# Side chains at the interface of a minibinder and a DUF4375 protein

The target is a DUF4375 domain-containing protein from Bacteroidota: MKLENNWKNKSLENLEKDVWSESEYSSHLVTTCHKLRKKQLKDFDIEDLRIMIGQNIGLNYLIPLAVEELKQNILAEGDFYEGDLLKSVLTSEADYWKKEKENWSLVVNLFKEKRDELDYNHKELFDSFKDFEKING

The starting design is a minibinder of 91 residues: RRVFTAKVRKPAGEGSDPKIVSADGDSDAAPAMKKAVAAAFGLPLEDAMRKMVEILEEETGFKVKVKPDVEKDEDGEPYYIINVTLIEKEN

The two are predicted to dock like this:
Amino acid sequence: MKLENNWKNKSLENLEKDVWSESEYSSHLVTTCHKLRKKQLKDFDIEDLRIMIGQNIGLNYLIPLAVEELKQNILAEGDFYEGDLLKSVLTSEADYWKKEKENWSLVVNLFKEKRDELDYNHKELFDSFKDFEKING
Amino acid sequence: RRVFTAKVRKPAGEGSDPKIVSADGDSDAAPAMKKAVAAAFGLPLEDAMRKMVEILEEETGFKVKVKPDVEKDEDGEPYYIINVTLIEKEN
């Protein structure tokens, strides 16, 4: 996918040209996702990425950002547990990865390269990776 | 340093109520754990986990980690096991 210049200075709402209607009832998760639609991508932290990728929102823009974070720390942690960002990435919508095979390959290779940083406490990530690898394998 | 751990079972339905099914560690954390689980009644998984973290951190002052796993019961029906860990903060 081609990314425009200065795309990180824009929000998902701007980049996707899709303004969400207000919700009649909003759980914390729903309210957070609506707020994050309007946030500049350069300001996204690991928890913002975990939440939105976990909801399969904005994958075309947020997966590249998540990969940047995972290259620095494969066990990047949002609010819940060590490796929760990677978990969201590995379990995100398969249709995205079928279309974006270059990004799929990057994640597969990154996981394999950083495998020694994972241990028995991260069994769930290995299990998720097995399913992720099958998407295009 | 790990201070307290618990496993919380939550049926897969969005409005289900979580229940403590095991706990280990400092007994002073047990009342906070009961309060956190009660506050998570009727919430979807993500919101339930968020609520439990909020209550547990507020009540104990420890760092809280929550990690959900999916399991199946004897009838093959899925449910969540939320692994809760309280960790001593650095002084």
């Amino acid at each position: 996918m081609k990314l425009e210049n200065n795309w990180k200075n824009k929000s998902l709402e701007n980049l996707e040209k899709d303004v969400w209607s207000e919700s009649e009832y909003s759980s914390h998760l729903v309210t957070t996702c609506h707020k994050l639609r309007k946030k500049q991508l350069k300001d996204f932290d690991i928890e913002d990425l975990r939440i939105m990728i976990g909801q399969n929102i904005g994958l075309n823009y947020l997966i590249p950002l998540a990969v940047e974070e995972l290259k620095q720390n494969i066990l990047a942690e949002g609010d819940f547990y060590e490796g929760d960002l990677l978990k969201s990435v590995l379990t995100s919508e398969a249709d995205y990865w079928k279309k974006e095979k270059e990004n799929w390959s990057l994640v597969v290779n990154l996981f394999k390269e950083k495998r020694d940083e994972l241990d028995y406490n991260h069994k769930e990530l290995f299990d998720s990776f097995k399913d992720f690898e099958k998407i295009n394998g | 340093r790990r201070v307290f751990t618990a496993k919380v079972r939550k049926p897969a339905g969005e409005g289900s109520d979580p229940k403590i099914v095991s706990a280990d560690g400092d007994s002073d954390a047990a009342p906070a754990m009961k309060k956190a689980v009660a506050a998570a009644f009727g919430l979807p998984l993500e919101d339930a986990m968020r609520k439990m973290v909020e209550i547990l951190e507020e009540e104990t002052g420890f760092k809280v980690k929550v990690k959900p796993d999916v399991e199946k019961d004897e009838d093959g029906e899925p449910y969540y096991i939320i692994n809760v860990t309280l960790i001593e903060k650095e002084n």

On the target, the site combines helical residues (H28, L29, E47, R50, I51, E124) with loop residues (S27, E77, D79, F80, Y81, E82, N121). It is rich in acidic groups and offers two neighbouring aromatic rings, F80 and Y81.

The binder meets it with helix 2, which carries E46, D47, M49, R50 and V53, and with strand 3, which carries K65, V66, K67 and P68. Both chains start with an R50, and both have an acid at position 47, so watch which chain is meant.

Each step edits the parent, meaning the best binder so far. All structures and effects here come from comparing computed models of the complex, and none is measured.

## Strand 3 and the target's E124

Step 1, K67E, is predicted to weaken binding greatly. In the parent, K67 lies against the target's Y81 and E124 and forms a salt bridge with the latter. The variant has no reliable docked position, so the explanation is an inference: glutamate would put one negative charge beside another.

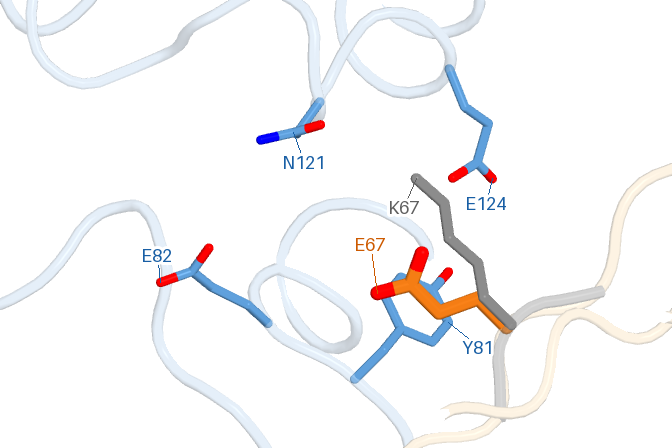
K67E overlaid on the parent's pose near target Y81 and E124, with the old side chain gray, the new one orange and target residues blue. Throughout, dashed lines are the polar contacts of just the one model drawn; the description keeps to bonds found in a majority of the models.

## Helix 2 and the backbone of target L29

Step 2 makes D47R, and predicted binding weakens sharply. The parent's D47 hydrogen-bonds to the backbone of target L29, near the start of a helix, where exposed NH groups often welcome a carboxylate. Arginine is long, positive and a hydrogen-bond donor, which may be why this variant cannot be placed with confidence.

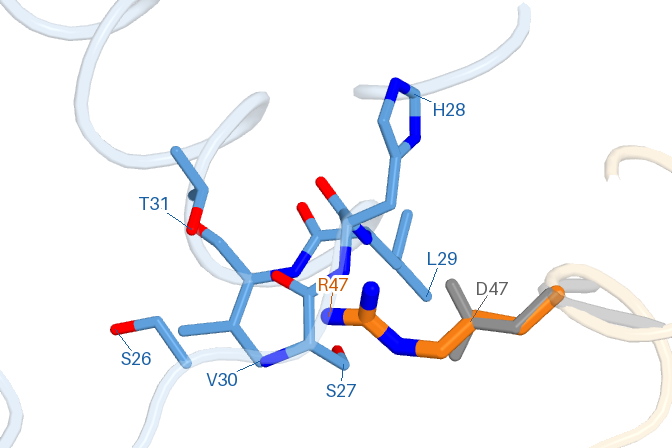
D47R overlaid on the parent's pose, beside target S26 through T31.

In step 3, D47N is also predicted to weaken binding by a wide margin, and the docking is uncertain. Asparagine keeps the size of aspartate and could still accept a hydrogen bond from target L29, but it is neutral. This suggests that the charge itself matters.

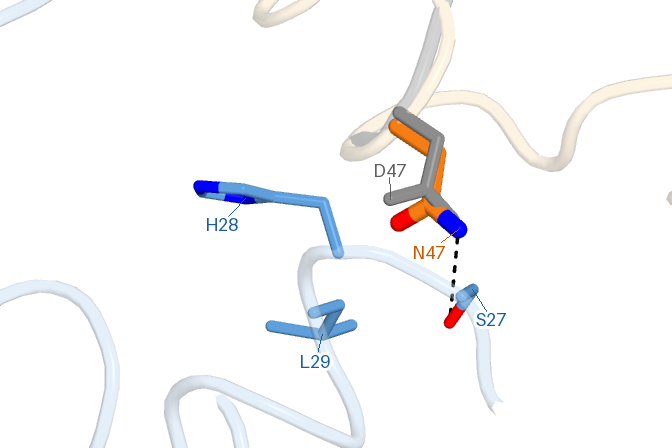
D47N beside target S27, H28 and L29.

## Around the target's H28, L29 and F80

Step 4 combines M49F/R50Q, with much weaker predicted binding. The parent's M49 rests on target F80, while its R50 touches target H28 and forms salt bridges with target E47 and D79. One edit adds a rigid ring and the other removes a charge. No dependable complex emerges, and the two effects cannot be separated.

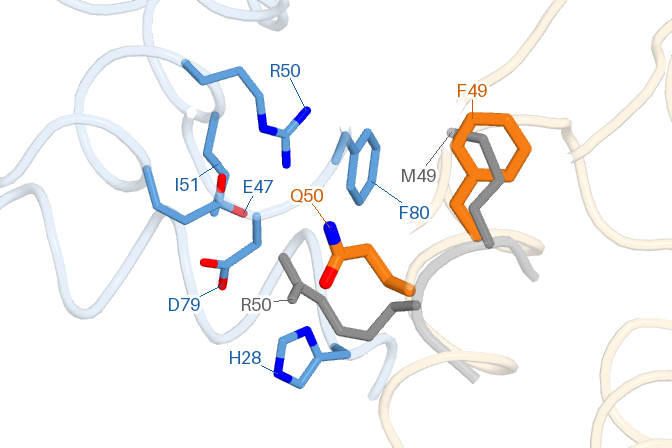
M49F/R50Q among target H28, E47, D79 and F80.

Step 5, D47S, brings a large predicted weakening. Serine is polar, but it is uncharged and may be too short to reach the target L29 backbone as aspartate does. The variant's placement is unresolved, again consistent with a need for the carboxylate.

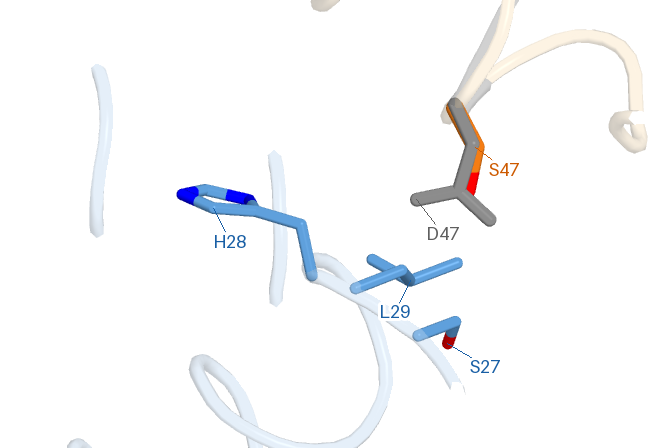
D47S beside target S27, H28 and L29.

## The flanking positions and the strand's backbone contact

D69P, in step 6, is predicted to weaken binding severely. The parent's D69 has no consistent contact with the target and the variant has no trustworthy pose, so contacts do not explain the result. Proline lacks a backbone NH and restricts backbone angles, so it may distort strand 3, especially directly after the binder's P68.

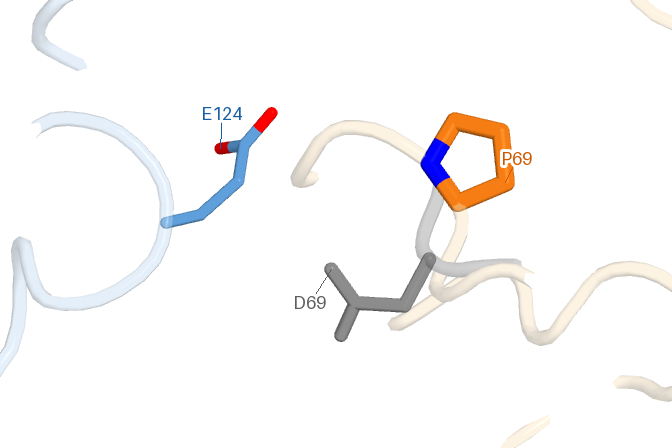
D69P overlaid on the parent's pose near target E124.

Step 7 pairs E46D/V66A, and binding is predicted to be far weaker. The parent's E46 touches target L29 and F80 and forms a salt bridge with target R50, though it also lies near the like-charged target E47. Binder V66 meets F80 through both packing and a hydrogen bond between backbones. Both edits shorten a side chain and could cost reach, but without a settled pose or separate variants neither can take the blame.

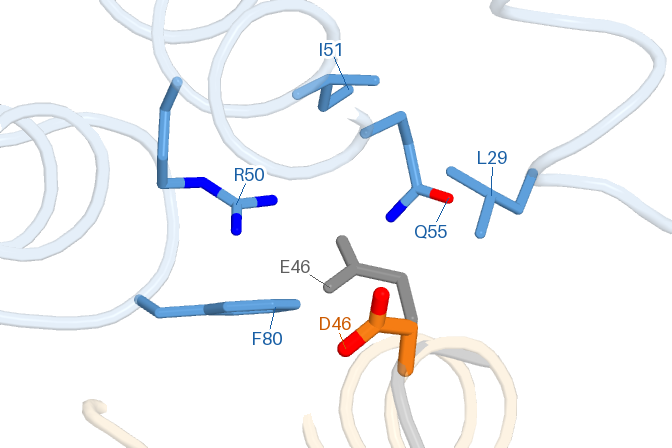
E46D overlaid on the parent's pose, with target L29, R50 and F80.

## Helix 2 and the target's H28

Step 8, R50H, is predicted to strengthen binding. The binder's arginine forms salt bridges with target E47 and D79, but sits close to the target's own positive R50. Histidine gives up those bridges, stays against target H28 and gains a hydrogen bond to it. A compact, mostly neutral ring plausibly suits this patch of mixed charge better. R50H is carried forward.

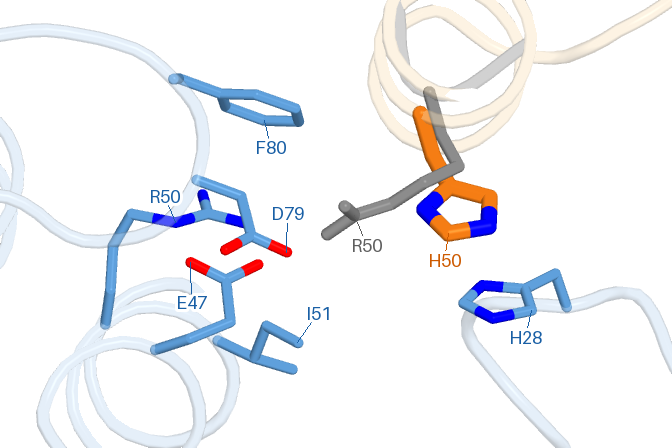
Binder R50H among target H28, E47, R50 and D79.

## Along the target's E77–Y81 loop

With V66M in step 9, predicted binding is about unchanged, and the parent keeps valine. Methionine preserves the backbone hydrogen bond to target F80 but loses the packing against it. The backbone contact apparently tolerates a different hydrophobic side chain.

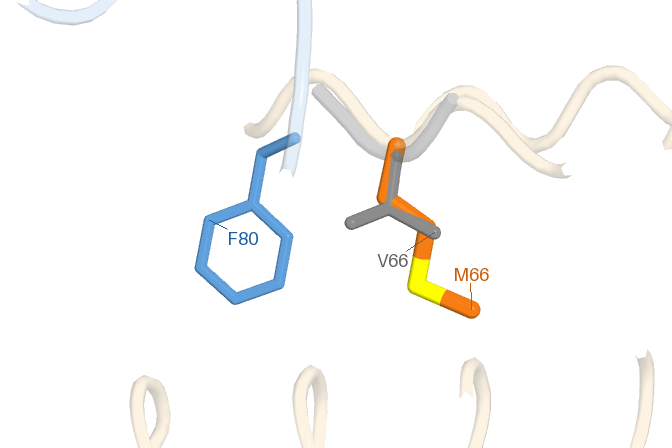
V66M beside target F80.

Step 10, K63Y/K67Y, likewise leaves predicted binding about level and is not kept. In the parent, K63 and K67 form salt bridges with target E77 and E124, respectively. The variant docks differently: Y63 lies against target T91, S128 and D131, hydrogen-bonding to D131, while Y67 lies against target L29, I51, G54 and Q55, hydrogen-bonding to Q55 and the G54 backbone. The tie therefore says little about how tyrosine would fit the original arrangement.

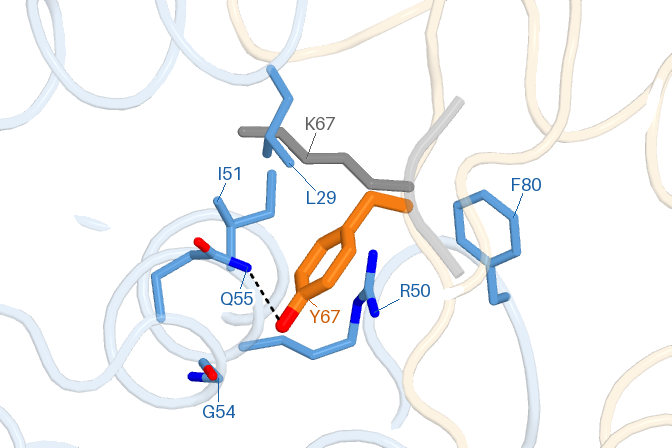
K67Y near target L29, I51, G54 and Q55, with the parent overlaid on the variant's pose.

Step 11 makes M49F/K67G, which is predicted to weaken binding greatly. Glycine removes the side chain that meets target Y81 and E124 and may loosen the strand, while phenylalanine may crowd target F80. The model finds no convincing placement. M49F has now appeared in two unfavorable pairs, but never alone.

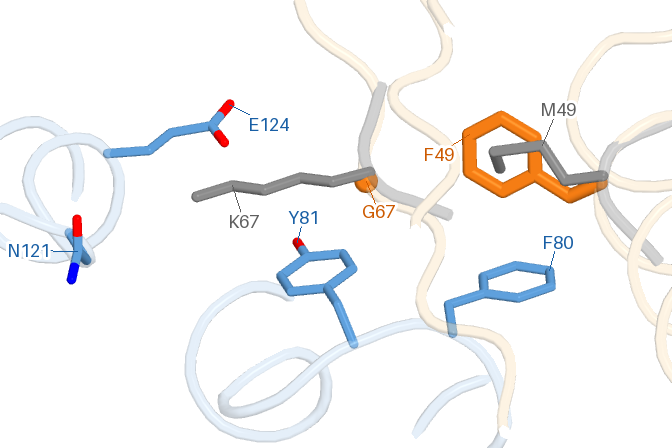
M49F/K67G overlaid on the parent's pose, with target F80, Y81 and E124.

For M49E/K65F, step 12, the prediction is again much weaker binding. The parent's M49 gives target F80 a nonpolar partner, and its K65 forms a salt bridge with target E77. Adding an acid and removing a base probably suits this acidic loop poorly, although the docking is uncertain and either edit could be responsible.

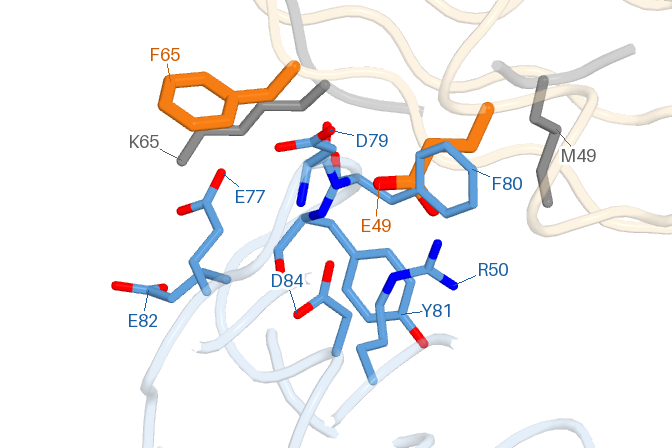
M49E/K65F overlaid on the parent's pose, with target E77, D79 and F80.

Step 13, V53K, strengthens predicted binding and becomes part of the parent. Valine touches only target F80. Lysine lies against both F80 and D79 and hydrogen-bonds to the D79 backbone, although binder V66 loses its packing on F80. Lysine seems to do two jobs, with its hydrocarbon stem covering the ring and its amino group reaching a carbonyl.

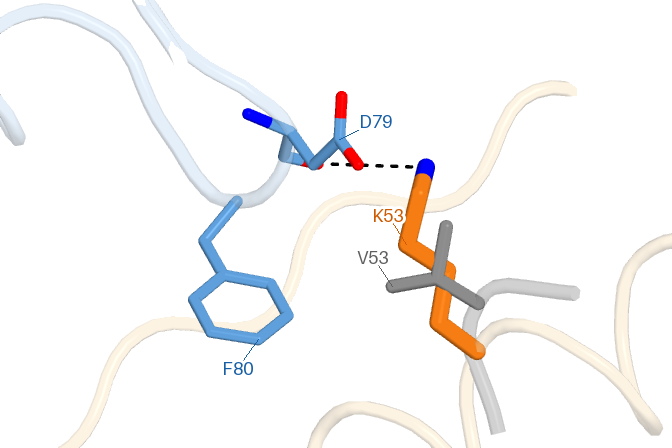
V53K beside target D79 and F80.

In step 14, V66M/D69I is predicted to strengthen binding, and both edits are kept. Binder D69 only grazes target E124, whereas I69 packs against it. M66 retains the backbone bond to target F80, and binder E46 loses contact with that residue. Isoleucine favors strands and removes an acid near E124, so it is a plausible contributor. V66M alone made little difference in step 9, but that parent lacked K53, so the credit remains uncertain.

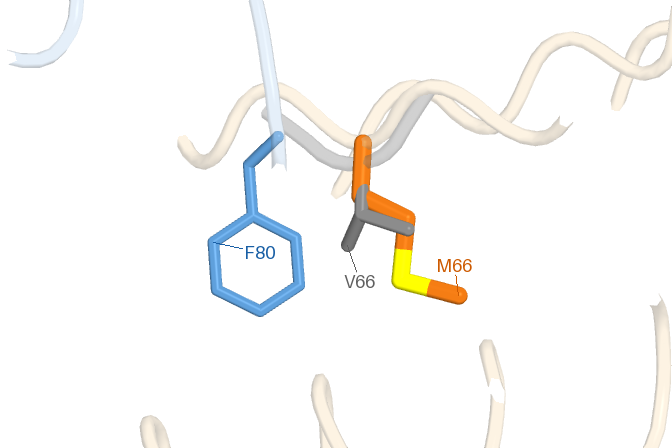
V66M beside target F80.

Step 15 introduces F41K/M66L, and the model predicts stronger binding, so both edits go forward. L66 keeps the backbone bond and restores packing on target F80, perhaps because branched leucine fits the ring better than flexible methionine. Binder position 41 lies in a loop and makes no lasting target contact before or after, but an indirect contribution cannot be excluded.

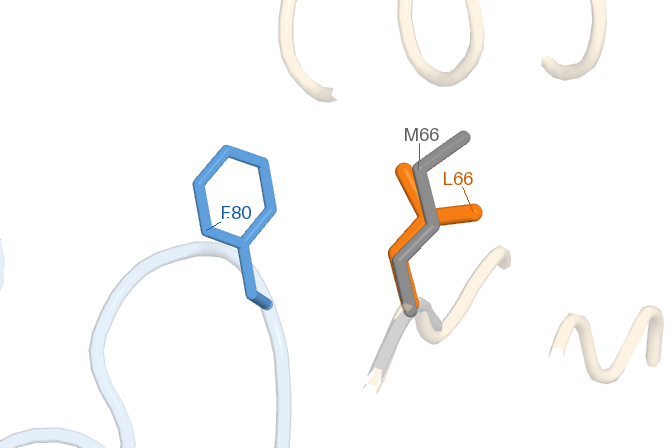
M66L beside target F80.

## Helix 2 and the target's S27–L29 segment

Step 16, D47L/K65M, is predicted to weaken binding sharply and is dropped. In this parent, D47 hydrogen-bonds to target S27 and to the backbones of H28 and L29, while K65 pairs with target E77. Nonpolar replacements can supply none of these bonds, which probably explains why no reliable complex appears.

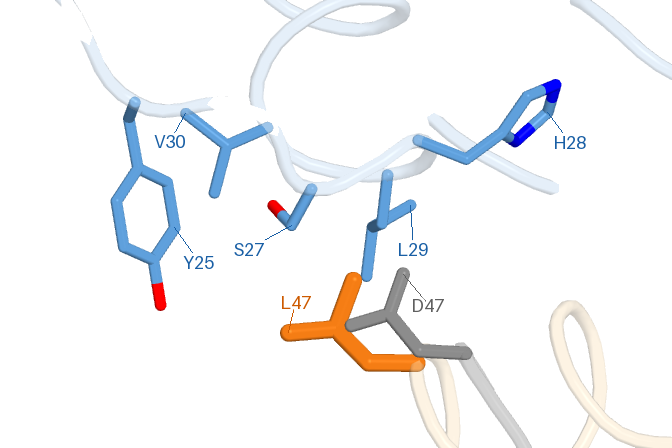
D47L beside target Y25, S27, H28, L29 and V30.

Step 17 makes H50N, and predicted binding becomes far weaker, so histidine stays. The parent's H50 rests against target H28, whereas N50 touches target F80 instead. Shedding the original arginine's charge thus seems insufficient, and the ring's fit against H28 probably matters too.

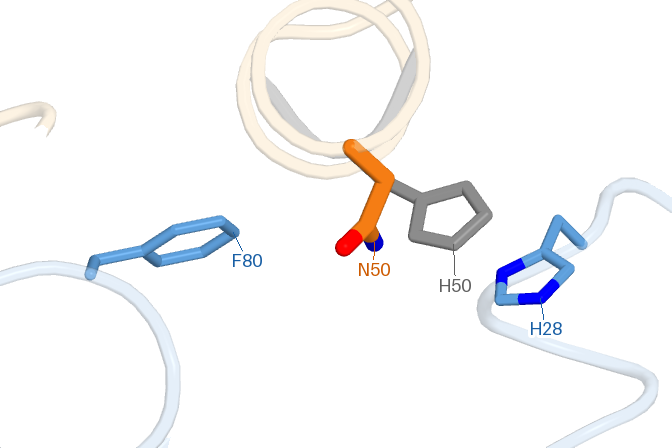
H50N with target H28 and F80.

## The whole interface

The best design carries F41K/R50H/V53K/V66L/D69I. Its interface is modelled with confidence, and it is predicted to bind much more strongly than the start.

Its sequence is: RRVFTAKVRKPAGEGSDPKIVSADGDSDAAPAMKKAVAAAKGLPLEDAMHKMKEILEEETGFKVKLKPIVEKDEDGEPYYIINVTLIEKEN

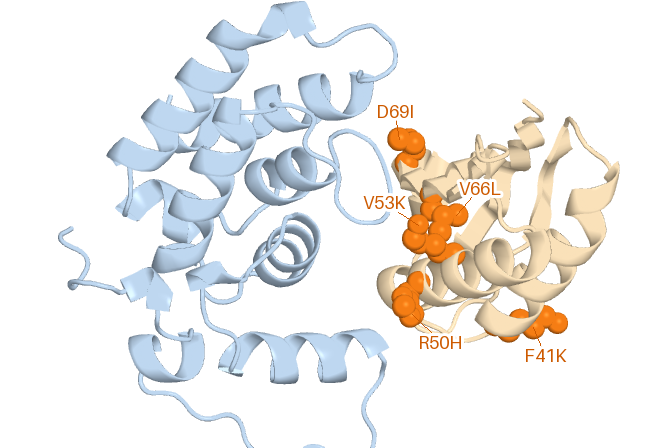
The final complex, with the target pale blue, the binder pale orange and side chains that differ from the start shown as orange spheres.

On binder helix 2, the predictions favor aspartate at 47 for the target's S27–L29 segment, histidine at 50 against target H28, and lysine at 53 across target D79 and F80. Binder E46 pairs with target R50 and binder M49 covers F80, though neither is edited alone.

On strand 3, they favor a hydrophobic residue at 66, leucine in the best design, with its backbone bonded to target F80. Lysines at 65 and 67 meet target E77 and E124, while binder P68 and I69 give nonpolar contact to target Y81 and E124.

The predictions argue against replacing binder D47, even with asparagine, and against glutamate at 67, asparagine at 50 or proline at 69. On the less direct evidence of paired edits, they also discourage an aromatic or acidic residue at 49, shorter side chains at 46 and 66, glycine at 67, and loss of the positive charge at 65.